# Shaping a minibinder against a helical face of CD-NTase-associated protein 15

The surface covered here belongs to a CD-NTase-associated protein 15 domain-containing protein from Halobacteria. It is mostly helical and greasy: aromatic rings and branched side chains alternate with low spots at glycines and alanines, with an arginine-rich patch at one edge. Every structure and binding outcome described here comes from computation rather than measurement.

Target sequence, possibly a single domain of the protein: MQGTHAFSTDLRERRRKVYFGFGAAGLLISIYLGPVLARVTGIGEVASFGISFTLAATAGYIVVSRWLWMKGPLAGILGSPPDLRGRWEGHLYTSSDEYNEEDVVAFNELGKDLAKMESTMHIDQTWDSIGVGFDGPESDSDSTGATFVLNNDPDDAATLTYNYENDGDDLGDLEHHIGTTVLEYDPDRDTLEGTYYTGPNRGNYGRIEVKRVST

Starting binder, 90 residues: QPKKHHLSKEQKYFAFASFMRYMMLKFPDDDDLEENYKEAKKILNLVFDYSEEELKIIKKLFKKMIKEKEKFLSGEEDILNFFNEFIKEQ

The binder meets this surface mainly through its first two helices. Each step alters the incumbent, the best design so far, and its mutations carry forward only if predicted affinity rises.

## The two main helices and their loops

Step 1 puts phenylalanine in place of Ser18 and valine in place of Met23, both in the binder's first helix. Predicted affinity falls. The new ring keeps serine's contact with target Phe53 and adds Gly50, while valine holds target Phe20 but loses Tyr19. Nearby contacts with target Ala57 and Tyr61 also go. A bulky ring could be shifting the helix, though neither mutation is tested alone.

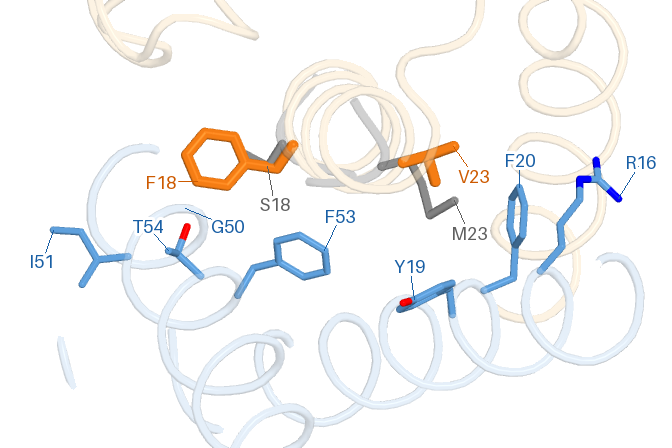
Phenylalanine in place of Ser18 and valine in place of Met23, with old side chains gray, new ones orange and target residues, including Tyr19, Phe20 and Phe53, blue. In every panel, a dashed line is a polar contact in that particular model; only those that persist from model to model count as bonds in the text.

In the second helix, step 2 tries arginine in place of Ile43 and alanine in place of Val47, and predicted affinity falls. Arginine stays against target Phe20 but gives up Ala24, and alanine loses valine's hold on target Leu27 and Ile31. This nonpolar stretch probably offers little to a charge or to a very short side chain.

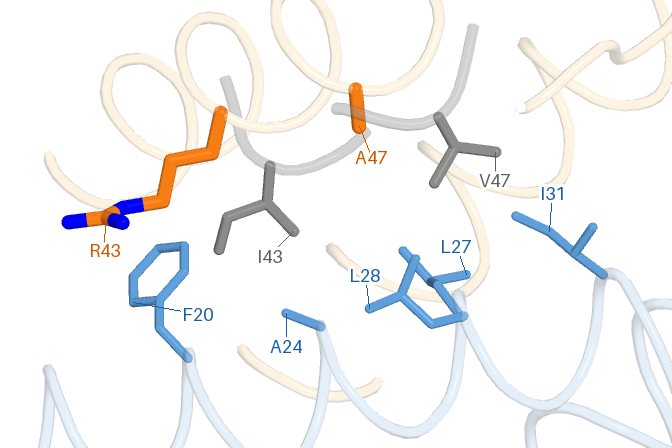
Arginine in place of Ile43 and alanine in place of Val47, beside target Phe20, Ala24, Leu27 and Ile31.

Serine in place of Asp29, in the loop between those helices, leaves predicted affinity about the same in step 3. The aspartate only grazes target Arg12, and serine makes no lasting contact. Binder Asp30 loses its salt bridge to target Arg16, but binder Asp32 and Glu35 gain bridges to the arginine patch, suggesting that these acids can cover for one another.

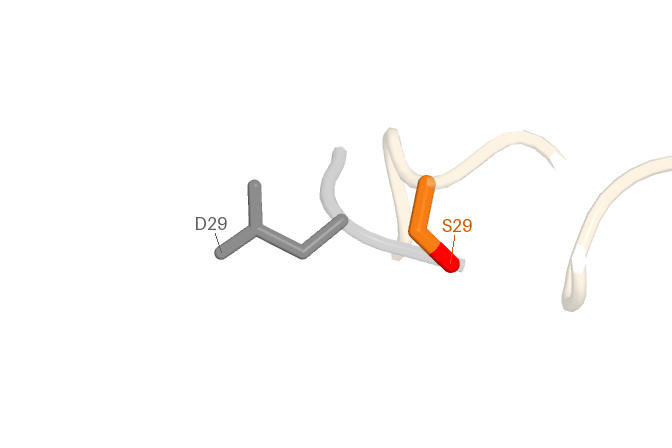
Serine in place of Asp29, with the old binder laid onto the new pose and no target residue close enough to draw.

Step 4 brings phenylalanine in place of His5, in the binder's opening loop, and leucine in place of Phe19, in its first helix. Predicted affinity rises, and this pair joins the incumbent. Histidine touches only target Ile31, whereas phenylalanine also lies against Leu28 and Tyr32, a patch that plausibly suits a less polar ring. Leucine retains target Phe20 and Phe53 but drops Gly23, and binder Tyr22 loses its hydrogen bond to the backbone of target Tyr19. Either mutation could account for the gain.

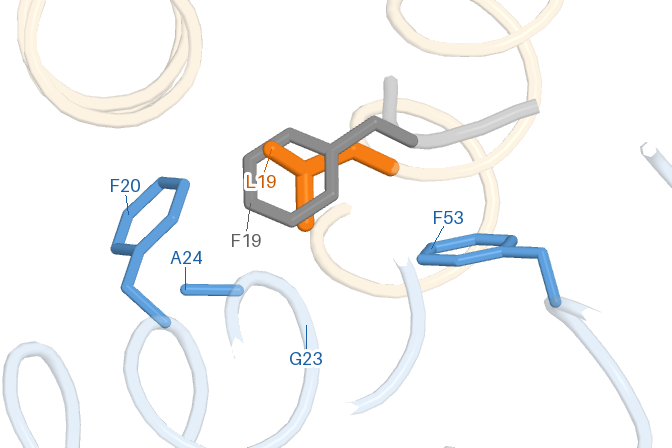
Leucine in place of Phe19, among target Phe20, Gly23, Ala24 and Phe53.

## Around the target's aromatic rings

With phenylalanine in place of Glu10 and isoleucine in place of Ala15, both in the first helix, predicted affinity falls in step 5. Like the glutamate, the ring merely brushes target Val46, so it adds grease with little to bury it against. Isoleucine keeps target Phe49 and reaches Leu27, a reminder that added contact does not guarantee a better design.

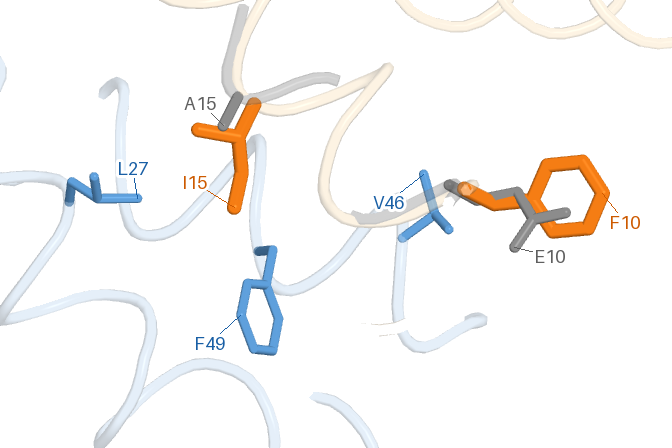
Isoleucine in place of Ala15 and phenylalanine in place of Glu10, near target Leu27, Val46 and Phe49.

Farther along that helix, step 6 sets tryptophan in place of Tyr22 and isoleucine in place of Lys26. Predicted affinity holds roughly steady. Where tyrosine simply rests on target Tyr19, tryptophan hydrogen-bonds to its backbone and spreads over target Phe22, Gly23, Phe53, Ala57 and Tyr61. Isoleucine keeps target Tyr19 but lacks lysine's contact with Tyr61, so a gain and a loss may be cancelling.

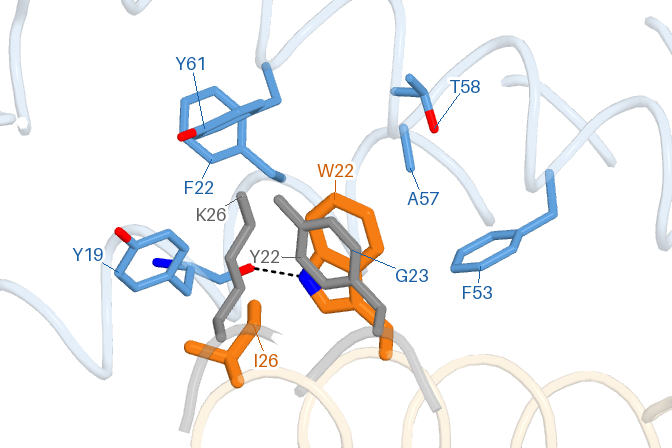
Tryptophan in place of Tyr22 and isoleucine in place of Lys26, with target Tyr19, Phe22, Phe53 and Tyr61.

Step 7 pairs tyrosine in place of Gln11, in the first helix, with tryptophan in place of Ile43, in the second. Predicted affinity falls. Tyrosine settles against target Glu45 and Phe49, which glutamine only skims, and hydrogen-bonds to the backbone of target Ser30. Tryptophan trades target Phe20 for Leu28. Meanwhile binder Leu19 leaves target Phe53 and binder Val47 leaves target Leu27, so the added bulk may disturb existing packing.

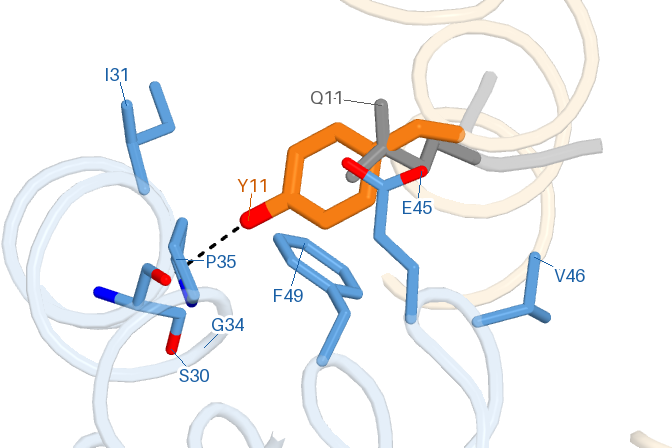
Tyrosine in place of Gln11, near target Ser30, Glu45, Val46 and Phe49.

Tyrosine in place of Phe5 and aspartate in place of Leu19 make up step 8, and predicted affinity falls sharply. No reliable bound arrangement emerges, so the new contacts are unknown. The leucine sits against target Phe20 and Phe53, where burying a negative charge would be costly. That is the likelier cause, although the tyrosine cannot be ruled out.

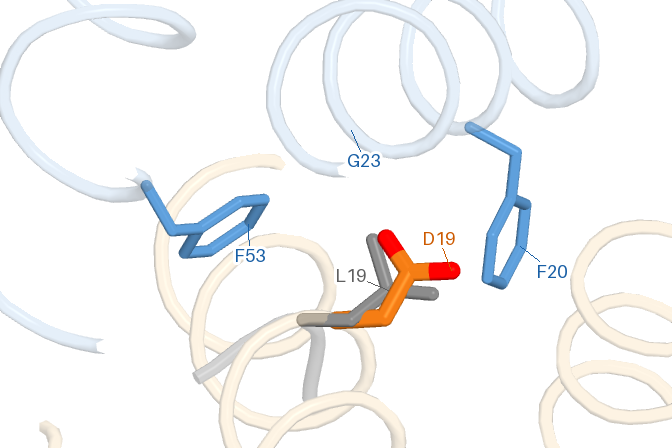
Aspartate in place of Leu19, with target Phe20, Gly23 and Phe53.

Step 9 combines isoleucine in place of Ala15 with tryptophan in place of Lys26. The fall in predicted affinity is large. Isoleucine again adds target Leu27 to Phe49, while tryptophan keeps target Tyr19 and loses Tyr61. Some contacts with target Arg12 and Arg16 disappear too. Both designs with Ile15 fare poorly, hinting that room is limited there, but each carries another mutation.

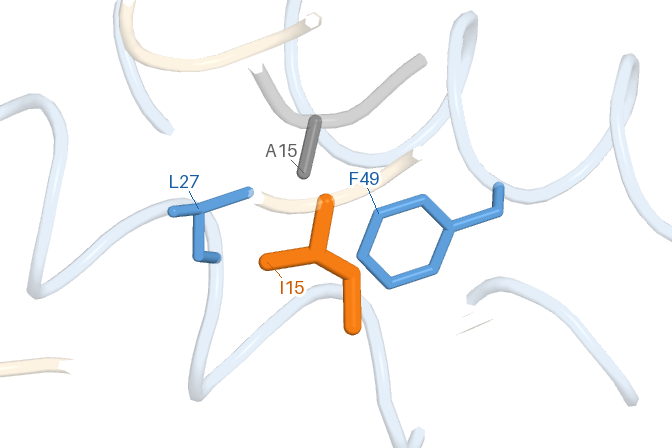
Isoleucine in place of Ala15, beside target Leu27 and Phe49.

Step 10 tests leucine in place of Lys26 alone, and predicted affinity falls. Leucine touches target Tyr19 but not Tyr61, whereas lysine spans both. Lysine's long, flexible chain can lie along aromatic rings while its charged tip stays in polar surroundings, which may be what this site prefers. In step 6, the binder's tryptophan reaches target Tyr61 and perhaps compensates.

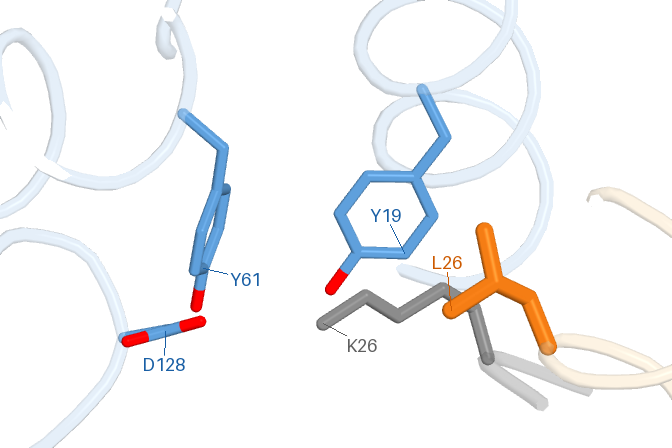
Leucine in place of Lys26, with target Tyr19, Tyr61 and Asp128.

## The rim and the middle of the interface

Step 11 places tyrosine in place of Glu35, in the second helix, and tyrosine in place of Leu80, in the fourth. Predicted affinity scarcely moves. Each ring inherits its predecessor's partner, target Arg16 and Ala47 respectively. Removing the glutamate relieves a like-charge pairing with target Glu13, but some packing on target Phe20 and Phe53 is lost elsewhere.

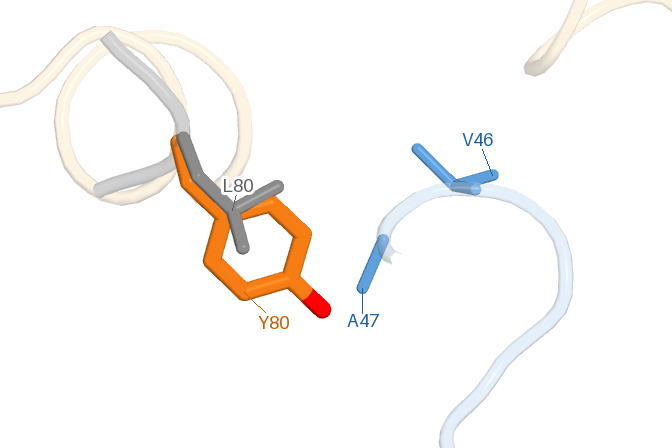
Tyrosine in place of Leu80, next to target Val46 and Ala47.

Back in the first helix, step 12 uses phenylalanine in place of Tyr22 and valine in place of Met23. Predicted affinity rises, and the incumbent takes on both. Without its hydroxyl, the ring moves from target Tyr19 to target Phe22 and Ala57, a nonpolar setting that plausibly suits it. Valine keeps target Phe20 and releases Tyr19. The same valine appears in step 1 with the opposite outcome, so its value seems to depend on the rest of the design.

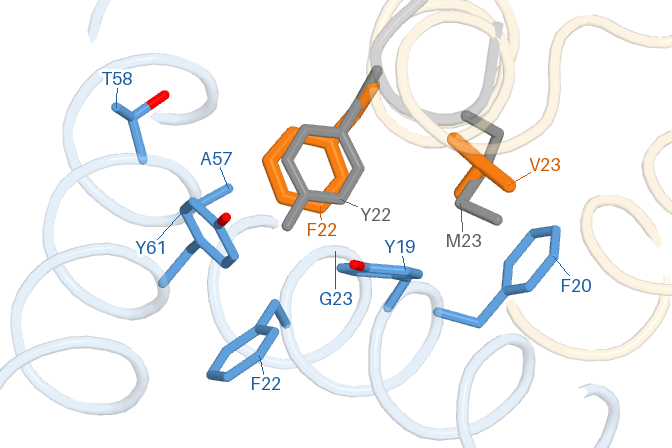
Phenylalanine in place of Tyr22 and valine in place of Met23, facing target Tyr19, Phe20, Phe22 and Ala57.

Asparagine in place of Phe14 and threonine in place of Lys26 follow on the same helix in step 13, where predicted affinity falls. The phenylalanine covers target Val46 and Gly50, which the small, polar asparagine hardly reaches. In this incumbent, the lysine also hydrogen-bonds to target Tyr61 and forms a salt bridge with target Asp128. Threonine retains only target Tyr19. Both losses could contribute.

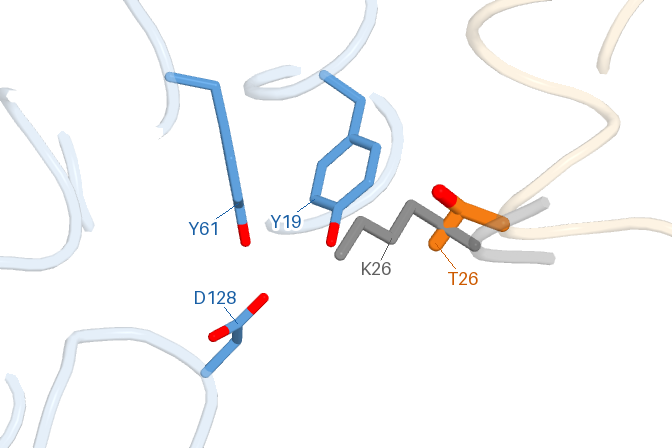
Threonine in place of Lys26, with target Tyr19, Tyr61 and Asp128.

## The hydrophobic flanks

Step 14 puts leucine in place of Val47, in the second helix. Predicted affinity rises, making this the incumbent. Both side chains touch target Leu27 and Leu28, so the longer leucine may simply fit them better. The benefit could also be indirect: in the opening loop, binder Phe5 regains target Leu28, binder Leu7 meets target Phe49, and binder Ser8 hydrogen-bonds to target Glu45.

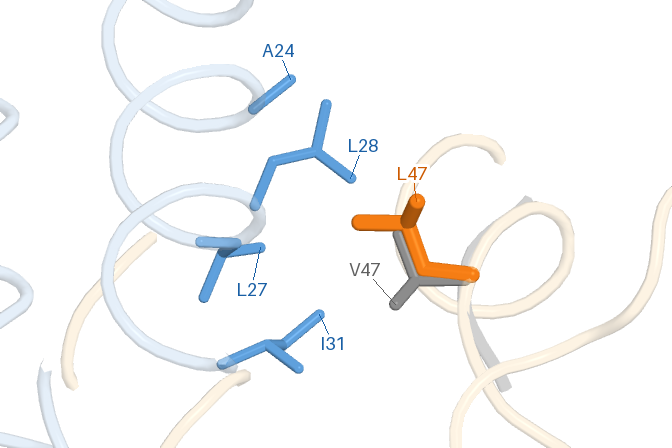
Leucine in place of Val47, beside target Ala24, Leu27, Leu28 and Ile31.

With isoleucine in place of Leu7 in step 15, predicted affinity is essentially unchanged. Either isomer rests on target Phe49, so this loop position appears indifferent to where the side chain branches. The leucine stays.

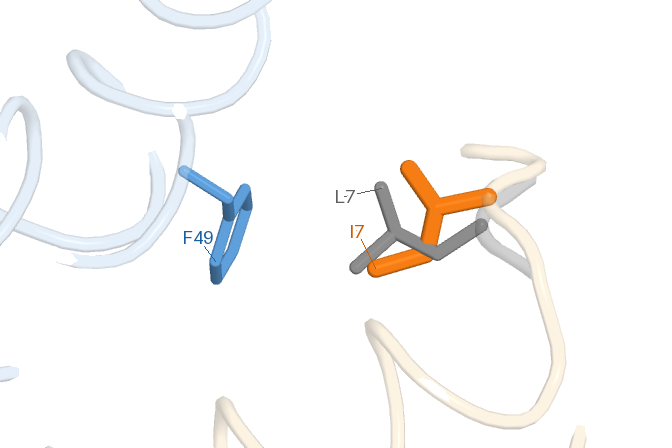
Isoleucine in place of Leu7, next to target Phe49.

Step 16 tries tryptophan in place of Ile43 by itself, and predicted affinity stays about level. The large ring touches target Phe20 and Ala24 just as isoleucine does, gaining no new partner, and it is not kept. This tolerance casts some suspicion on the tyrosine in step 7, though the incumbent has changed since then.

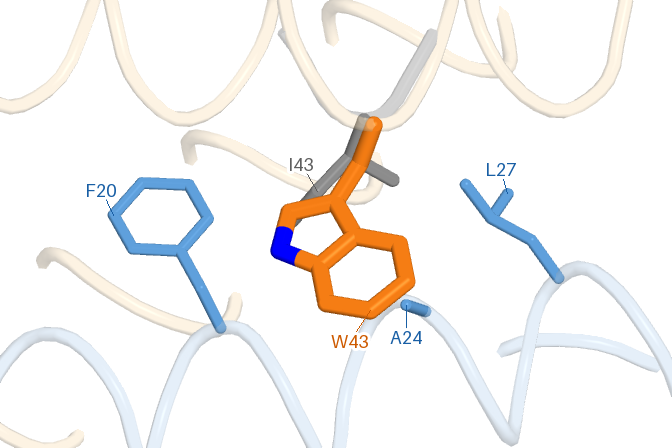
Tryptophan in place of Ile43, near target Phe20, Ala24 and Leu27.

## The whole interface

The best design is the incumbent from step 14, carrying Phe5, Leu19, Phe22, Val23 and Leu47. Its interface is modelled with confidence, and its predicted affinity is far above that of the start.

Final sequence: QPKKFHLSKEQKYFAFASLMRFVMLKFPDDDDLEENYKEAKKILNLLFDYSEEELKIIKKLFKKMIKEKEKFLSGEEDILNFFNEFIKEQ

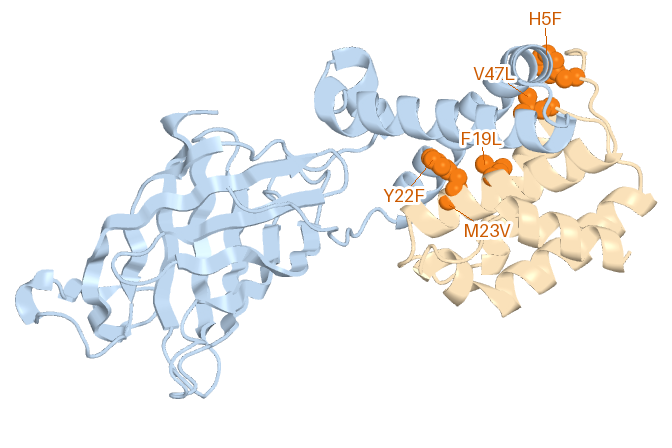
The whole final complex, with the target pale blue, the binder pale orange and side chains that differ from the start as orange spheres.

The predictions favor a hydrophobic core on the first helix, with binder Leu19, Phe22 and Val23 together covering target Phe20, Gly23, Phe53 and Ala57. Beside it, they favor an aromatic ring at binder position 5 and leucine at 47, over the patch formed by target Leu27, Leu28, Ile31 and Tyr32. Of these mutations, only Leu47 shows its benefit in isolation.

They also favor keeping binder Phe14 over target Val46 and Gly50, a nonpolar side chain at binder position 43, and the long, charged Lys26 against target Tyr19 and Tyr61. Binder positions 7, 29, 35 and 80 tolerate the replacements tried. The changes to avoid, mostly inferred from paired mutations, are charge at binder positions 19 or 43, shrinkage at 14 or 47, loss of the lysine at 26, and extra bulk at 10, 11, 15 or 18.